# Antibody Fv edits against a Sigma 54 modulation protein

The target is the Sigma 54 modulation protein / S30EA ribosomal protein from unclassified Candidatus Accumulibacter.

Target sequence: MRMKIQIQIQVISLPRAAALRRHASAQIKAALLRFPDIVESVSVQLSDITGPDRGGVDKLCRTVIRFRHSALWLIEELGSDMHQVIDRAANRVQECVSRQASCRPT

Starting Fv, numbered sequentially along each chain: VH: EVQLQQSGAELVKPGASVKLSCKASGYDITFNPMYWVKQRPGQGPEWIGEIFTLFDSTKFNEKFKSKATLTVDKSSSTAYIQLSSLTSEDSAVYYCSSIILTSRDNPFYIYWGQGTTLTVSS VL: DVVMTQTPKFLLVSAGDRVTITCKASQSVSNYLAWYQQKPGQSPKLLIYYASNRATGVPDRFTGSGYGTDFTFTISAVQAEDLAVYFCQQLYSYPLTFGGGTKLEIK

The predicted pose of the binder on its target:
Amino acid sequence: MRMKIQIQIQVISLPRAAALRRHASAQIKAALLRFPDIVESVSVQLSDITGPDRGGVDKLCRTVIRFRHSALWLIEELGSDMHQVIDRAANRVQECVSRQASCRPT
Amino acid sequence: EVQLQQSGAELVKPGASVKLSCKASGYDITFNPMYWVKQRPGQGPEWIGEIFTLFDSTKFNEKFKSKATLTVDKSSSTAYIQLSSLTSEDSAVYYCSSIILTSRDNPFYIYWGQGTTLTVSS
Amino acid sequence: DVVMTQTPKFLLVSAGDRVTITCKASQSVSNYLAWYQQKPGQSPKLLIYYASNRATGVPDRFTGSGYGTDFTFTISAVQAEDLAVYFCQQLYSYPLTFGGGTKLEIK
């Protein structure tokens, strides 16, 4: 039986939320692909911490990884472009998951 | 200033049910797991279970699965434990406890409520 | 369930003494182990997380070590205010079980 990972994407006060959800979902799924058996769930929250339409370093991607061995990890990425922020967060998710997988016995 | 404020002491009769509350302030109760712990005098603590609203998840120590029900009211930032079919063995101090993550060095911050004393007496 | 066996159950020591408390897990919990202090009439306070990291504001005399199944908690020079019950908790495998506790008393 294939283990299912629960992935949740929440977009808070940002335009084009559906497109951001699709991009974040695709990036997180790709980040988890190599180690599908150790992650129980992932939550991604996308927000603008200074308010809409101002630019600057104000886009936040907050990711919680819940591992099946009960460990929890928080990854936060901040930047001016939400797509780039999402991409950096997904890379760190992949690194985190890979590190946790290498600490398992055999 | 994270705080977990629990409801006051309860004196109840055997066979009844009781609902104990834990109000969270200073953080998002839905974004972090909430644990419940039972502690009887002179004994080590017992982990009852977890409610993690972010993932719509509950997990239980099998010993307590039929005894305890865990809920969260998001609008009041309050977690609840309901204990059913009370016996004298349920007399204890009950704690809520939450792990709060930060991304800086990824440490745990673990906060505890002050505890609620439950006395089950005929 | 992972059983946490904590020893000793009781210590009576003098101020300045070195205290050592152990927790043994029935199966590996990696470094996912916490140590708590519970003073009389108070809720538990986190001292050590990830087996060896001191929580913010915890004095240097409190240390932890270990990995896998064998964990040690040490107070290098006990002070009068360290009178408490100490216990470990593994945070690796559900249910997240505790040790039975060690009551520390100071002459």
């Amino acid at each position: 039986m294939r283990m299912k990972i629960q992935i949740q994407i929440q977009v808070i006060s940002l335009p084009r939320a559906a497109a951001l959800r699709r991009h974040a979902s695709a990036q997180i799924k790709a980040a988890l692909l190599r180690f599908p058996d150790i992650v129980e769930s992932v939550s991604v929250q996308l927000s603008d911490i200074t308010g809409p339409d101002r630019g600057g370093v104000d886009k936040l991607c907050r990711t919680v990884i819940r591992f099946r061995h009960s460990a929890l990890w928080l990854i936060e990425e901040l930047g001016s472009d939400m797509h780039q922020v999402i991409d950096r967060a997904a890379n760190r998710v992949q690194e985190c998951v890979s590190r946790q997988a290498s600490c398992r016995p055999t | 200033e994270v705080q977990l404020q629990q409801s006051g002491a309860e004196l109840v009769k055997p066979g009844a049910s009781v609902k104990l509350s834990c109000k969270a302030s200073g953080y998002d109760i839905t974004f972090n797991p909430m644990y419940w712990v039972k502690q009887r005098p002179g004994q080590g603590p017992e982990w009852i279970g977890e409610i993690f609203t972010l993932f719509d998840s509950t997990k239980f120590n099998e010993k307590f699965k039929s005894k305890a029900t865990l809920t969260v009211d998001k609008s009041s930032s309050t977690a609840y434990i309901q204990l059913s079919s009370l016996t004298s063995e349920d007399s204890a101090v009950y704690y809520c406890s939450s792990i709060i993550l930060t991304s800086r060095d990824n440490p745990f911050y673990i906060y505890w409520g002050q505890g609620t004393t439950l006395t089950v007496s005929s | 369930d992972v059983v946490m066996t904590q020893t000793p159950k009781f210590l009576l020591v003098s101020a300045g003494d070195r205290v050592t408390i152990t927790c043994k897990a029935s199966q590996s919990v990696s470094n996912y182990l916490a140590w708590y202090q519970q003073k009389p009439g108070q809720s538990p306070k986190l001292l050590i997380y990830y087996a060896s990291n001191r929580a913010t504001g915890v004095p240097d005399r409190f240390t932890g070590s270990g990995y896998g199944t064998d964990f040690t908690f040490t107070i290098s020079a006990v002070q009068a205010e360290d009178l408490a019950v100490y216990f470990c908790q593994q945070l690796y495998s559900y249910p997240l079980t505790f040790g039975g506790g060690t009551k520390l008393e100071i002459k």

All structures and binding changes here are computed predictions, not measurements.

1. Heavy-chain F55Y/T102S/S103T gives a large predicted loss against the starting Fv, the initial template. In the template, heavy-chain F55 covers target S41, V42, S43, V64 and R66, while heavy-chain S103 hydrogen-bonds to target E76. The edits are chemically modest, but the mutant cannot be placed reliably, so the cause is unclear.

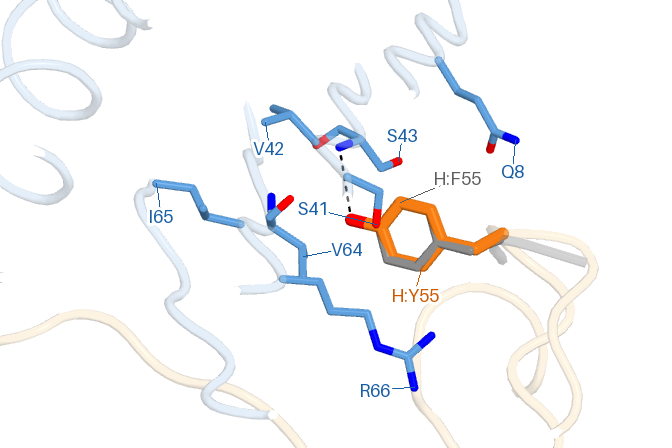
Heavy-chain F55Y is shown near target S41, S43, V64 and R66, with the old side chain gray, the new one orange and target residues blue. Only one of the repeated predictions is pictured each time, with dashes for its possible hydrogen bonds; the text counts only contacts that most of the models share.

2. Heavy-chain L54K/L101E with light-chain L91Q is predicted to be very damaging. The template's heavy-chain L54 rests on target S43 and V64, and its L101 on target L72, W73 and L74. No dependable pose emerges, plausibly because charges are costly to bury against these largely nonpolar patches.

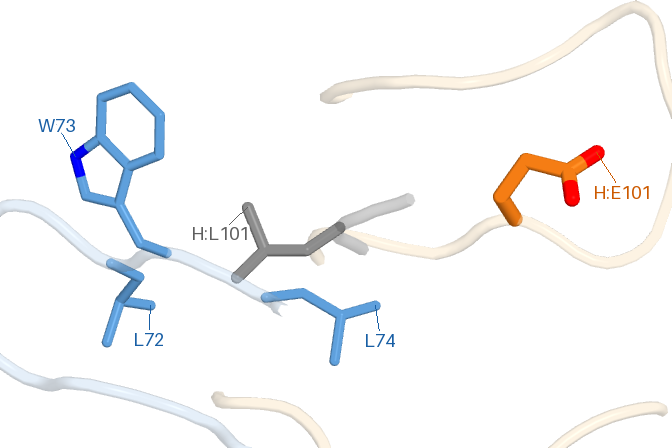
Heavy-chain L101E is overlaid on the template's pose beside target L72, W73 and L74.

3. With heavy-chain S57T/L101V and light-chain L91I/Y92V, predicted affinity falls sharply. In the template, heavy-chain S57 hydrogen-bonds to target R66, and both light-chain residues form backbone hydrogen bonds with target S70. All the new side chains branch near the backbone and might strain the loops, but the mutant's placement is too uncertain to tell.

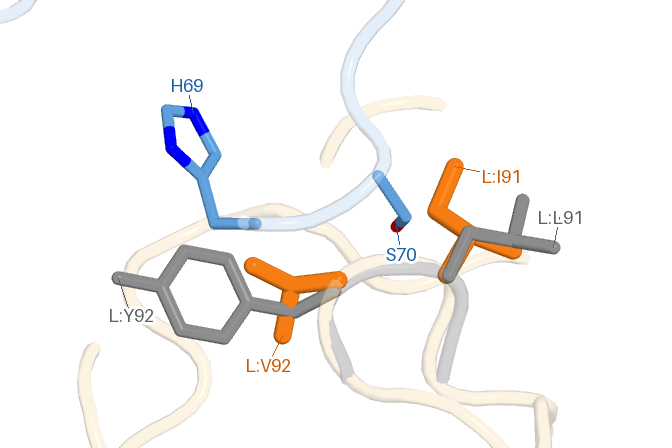
Light-chain L91I/Y92V is overlaid on the template's pose near target H69 and S70.

4. Heavy-chain F52Y with light-chain Y94A/L96F brings a predicted gain and becomes the template. Heavy-chain Y52 stays on target L72 but leaves R66, and light-chain A94 gives up tyrosine's hydrogen bond to that arginine. Light-chain F96 settles against target S70, which leucine only grazed. Heavy-chain F31 and L101 also reach target L74 and V64, respectively. Better packing may outweigh several lost hydrogen bonds, though no single edit can be credited.

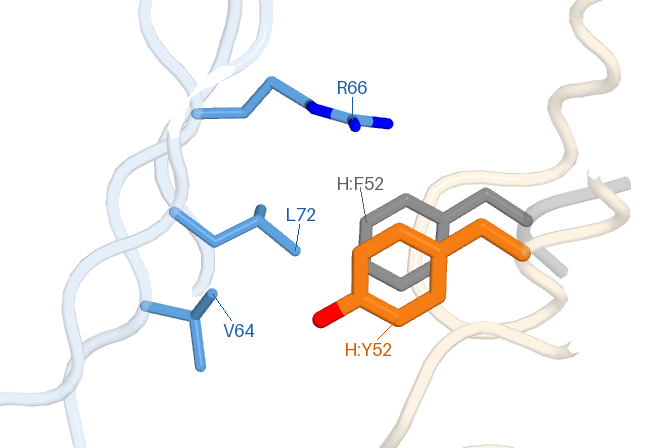
Heavy-chain F52Y is shown with target V64, R66 and L72.

5. Heavy-chain F31Y/L101V/N106I with light-chain F96V makes the modelled interaction much weaker. Heavy-chain F31 and L101 share target V64 and L74 in the template, and light-chain F96 meets target S70. The shorter valines may leave gaps, although there is no trustworthy pose to confirm this.

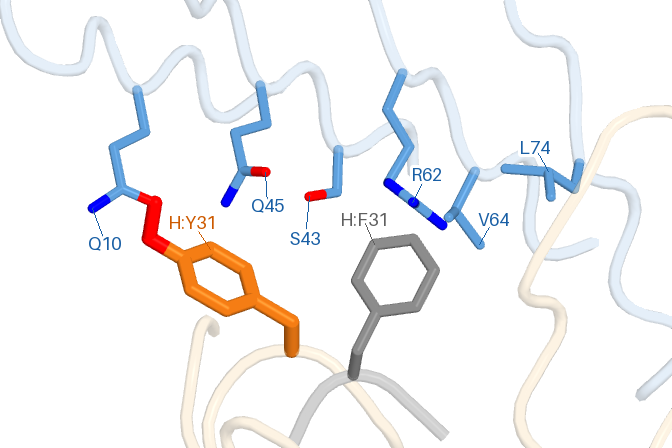
Heavy-chain F31Y appears beside target R62, V64 and L74.

6. Heavy-chain S57T/I99L/N106G/F108Y is predicted to be advantageous and is carried forward as the template. Heavy-chain positions 57, 99 and 108 make no stable target contact before or after, and G106 loses most of asparagine's contact with target W73. Elsewhere, heavy-chain F31 reaches target Q45, and light-chain Y92 gains backbone hydrogen bonds with target H69 and A71. The benefit may be indirect, through loop shape.

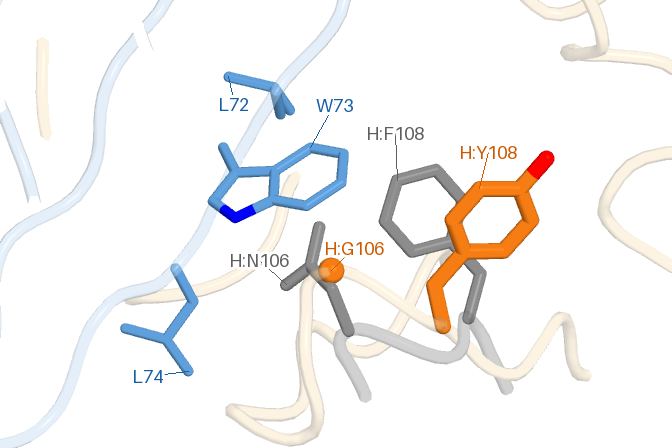
Heavy-chain N106G/F108Y is shown with target L72, W73 and L74.

7. Light-chain Y32V/L91F/S93V causes a large predicted loss. Light-chain Y32 lies against target A71 and W73 and hydrogen-bonds to Q100, whereas valine only brushes A71. The other edited positions hardly touch the target in either design, making the missing tyrosine the likeliest cause.

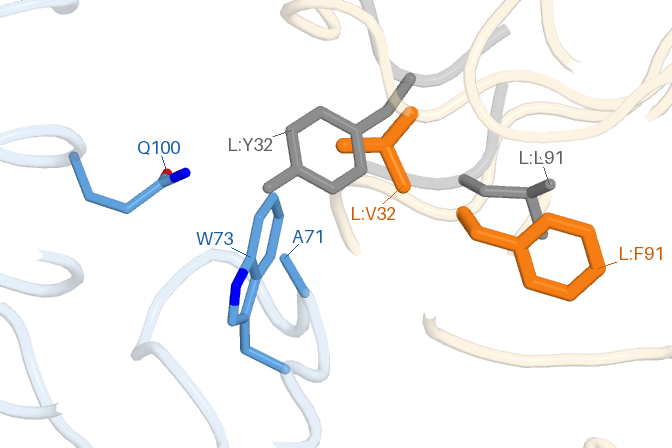
Light-chain Y32V/L91F appears near target A71, W73 and Q100.

8. Predicted affinity falls with heavy-chain Y52F/T102L/R104S. Heavy-chain F52 regains target R66, heavy-chain S104 bonds to the backbone of target E76, and heavy-chain D105 forms a salt bridge with target R92. These additions apparently fail to offset the losses, which include heavy-chain F31's packing against target Q45 and L74.

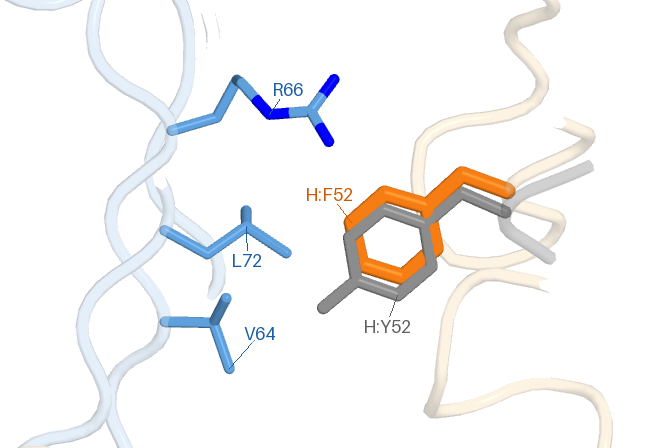
Heavy-chain Y52F is shown with target V64, R66 and L72.

9. Heavy-chain L101W/S103R with light-chain F96Y greatly weakens the modelled interaction. Heavy-chain L101 spans target V64, L72 and L74, but tryptophan keeps only L74. Heavy-chain R103 loses serine's hydrogen bond to target E76 and forms no salt bridge in return. The pose shifts, suggesting that the added bulk fits poorly.

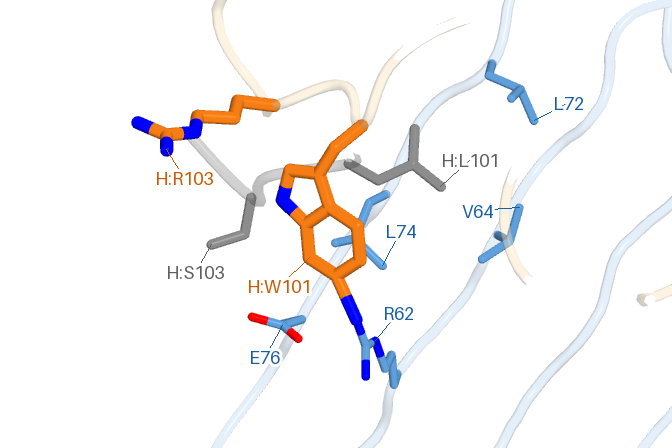
Heavy-chain L101W/S103R appears beside target V64, L72, L74 and E76.

10. Heavy-chain F55T/K59Q with light-chain A94N is predicted to be severely damaging. The edits remove the ring covering target S41 to S43 and V64, along with the positive charge paired with target E40. Either loss could help explain why the mutant finds no convincing pose.

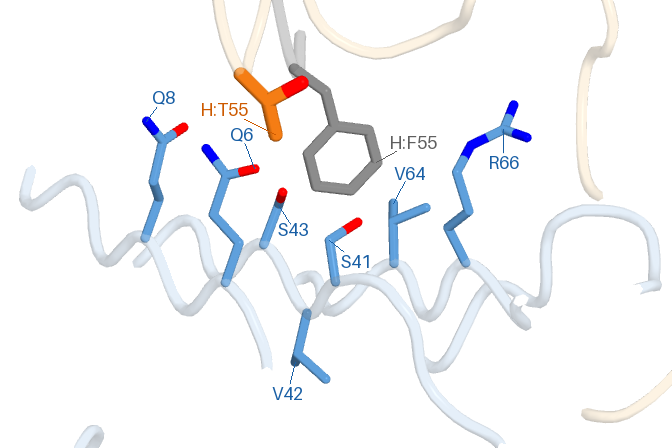
Heavy-chain F55T is shown with target S41, V42, S43 and V64.

11. For heavy-chain S103V/G106T with light-chain Y32R, predicted affinity drops steeply. Heavy-chain V103 lacks the hydroxyl that bonded to target E76 and meets target L60 instead. Light-chain R32 keeps target W73 but trades the Q100 hydrogen bond for one to the L72 backbone. The Fv shifts, and heavy-chain F31 leaves target Q45, R62 and V64, which probably adds to the cost.

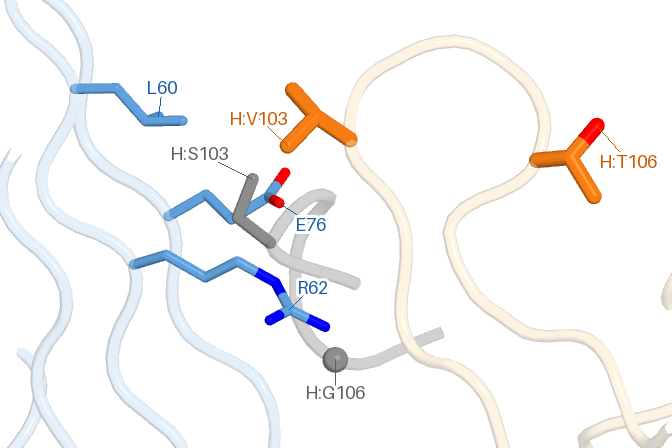
Heavy-chain S103V/G106T is shown near target L60, R62 and E76, with the template overlaid on the mutant's pose.

12. Heavy-chain E50Q/F55R with light-chain Y32E/L91K produces a large predicted loss. Neutralizing heavy-chain E50 removes its salt bridge with target R66, while two well-packed aromatic rings give way to charged side chains. Both changes plausibly hurt, but the mutant has no reliable pose to inspect.

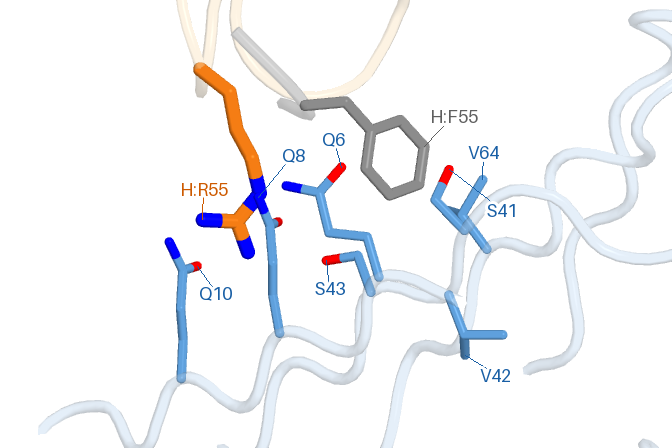
Heavy-chain F55R is overlaid on the template's pose near target S41, V42, S43 and V64.

13. With heavy-chain L54T/F55V/G106W, the modelled interaction gets weaker. Heavy-chain L54 and F55 both cover target S43 and V64, whereas their smaller replacements meet target Q8 and Q6 in a shifted pose. Heavy-chain W106 only skims target E76. The original pair may help hold the Fv in position on the target's strands.

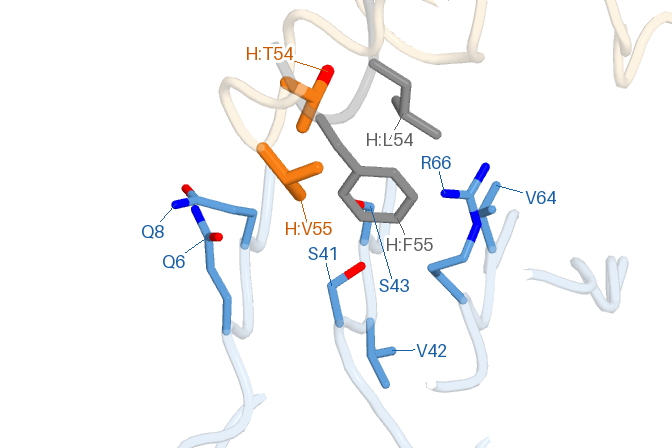
Heavy-chain L54T/F55V appears with target Q6, Q8, S43 and V64.

14. Heavy-chain F55L/L101F with light-chain Y50M is predicted to be tolerated, with no clear change, so the template stays. Heavy-chain F101 retains target V64, L72 and L74, and light-chain position 50 remains peripheral. Heavy-chain L55 exchanges the ring's broad footprint for target R66, and heavy-chain S103 releases target E76. Those lost contacts are apparently dispensable or compensated here.

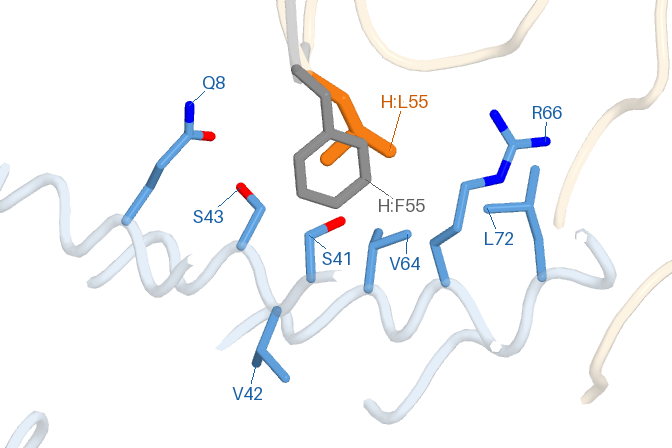
Heavy-chain F55L is shown with target S41, S43, V64 and R66.

15. Heavy-chain F31M with light-chain Y92D/A94F lowers predicted affinity. Heavy-chain M31 keeps only a glancing contact with target R62. Light-chain D92 swaps tyrosine's contacts with target H69 and A71 for a salt bridge to target R104, and light-chain F94 rests on target S70. The new contacts seem worth less than the old.

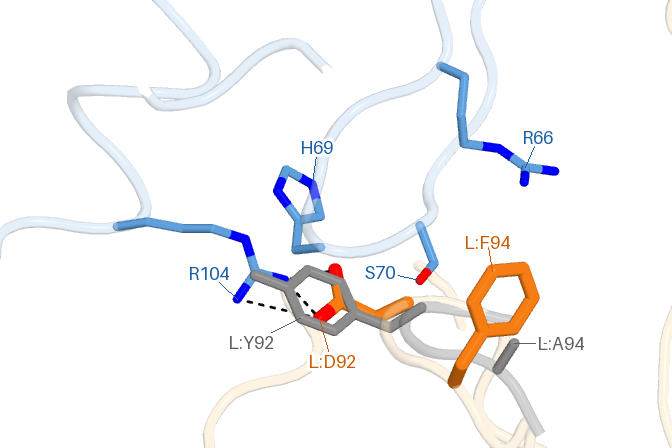
Light-chain Y92D/A94F appears near target R66, H69, S70 and R104.

16. Heavy-chain P33V/Y52L/L54Q is predicted to be highly damaging. In the template, heavy-chain P33 and Y52 both press on target L72, while heavy-chain L54 covers target S43 and V64. Reshaping the first contact and making the second more polar may explain why the mutant cannot be placed with confidence.

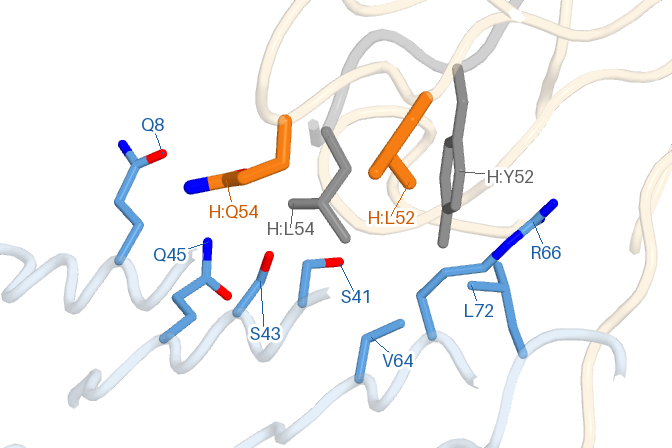
Heavy-chain Y52L/L54Q is shown with target S43, V64, R66 and L72.

17. Heavy-chain F31I with light-chain L91Y/F96M leaves the modelled interaction far weaker. Heavy-chain I31 loses the ring's packing against target Q45, R62, V64 and L74, and light-chain M96 scarcely reaches target S70. The pose shifts and heavy-chain Y52 and L54 lose their usual partners, suggesting that one or both phenylalanines help seat the Fv.

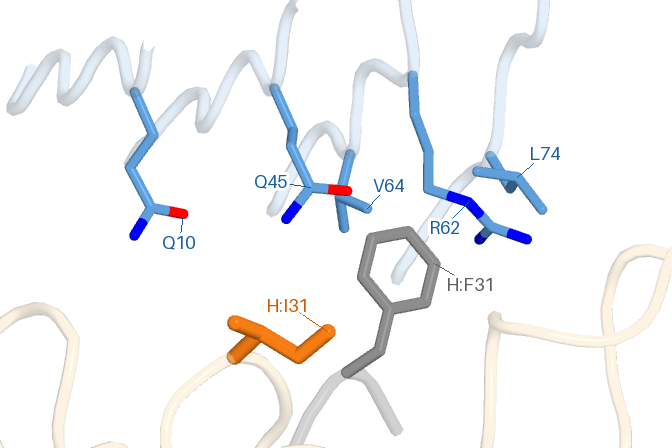
Heavy-chain F31I appears with target Q10, Q45, R62, V64 and L74.

The best design overall is mutant 6, which carries heavy-chain F52Y/S57T/I99L/N106G/F108Y and light-chain Y94A/L96F. It shows a large predicted gain over the start and has a confidently modelled interface.

Final sequence: VH: EVQLQQSGAELVKPGASVKLSCKASGYDITFNPMYWVKQRPGQGPEWIGEIYTLFDTTKFNEKFKSKATLTVDKSSSTAYIQLSSLTSEDSAVYYCSSLILTSRDGPYYIYWGQGTTLTVSS VL: DVVMTQTPKFLLVSAGDRVTITCKASQSVSNYLAWYQQKPGQSPKLLIYYASNRATGVPDRFTGSGYGTDFTFTISAVQAEDLAVYFCQQLYSAPFTFGGGTKLEIK

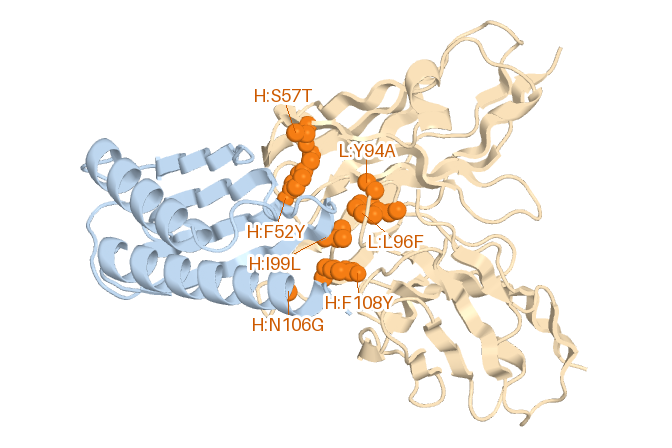
The final complex is shown with the target pale blue, the Fv pale orange and side chains that differ from the start as orange spheres.

The predictions favor hydrophobic cover over target V64, L72 and L74. The heavy chain supplies it with phenylalanine at 31, proline at 33, tyrosine at 52, leucine at 54, and phenylalanine and leucine at 55 and 101, a pair that trades places in the one tolerated mutant. Heavy-chain E50 and K59 add salt bridges to target R66 and E40, and the small hydroxyl side chain of heavy-chain S103 makes a seemingly optional bond to target E76.

Along target H69 to W73, the predictions favor aromatic light-chain Y32, Y92 and F96, accompanied by a small residue at 94. They disfavor mutants that put charges or short branched side chains at the main packing positions, and new peripheral salt bridges do not rescue lost packing. Because every mutant combines edits, each single-position preference remains an inference.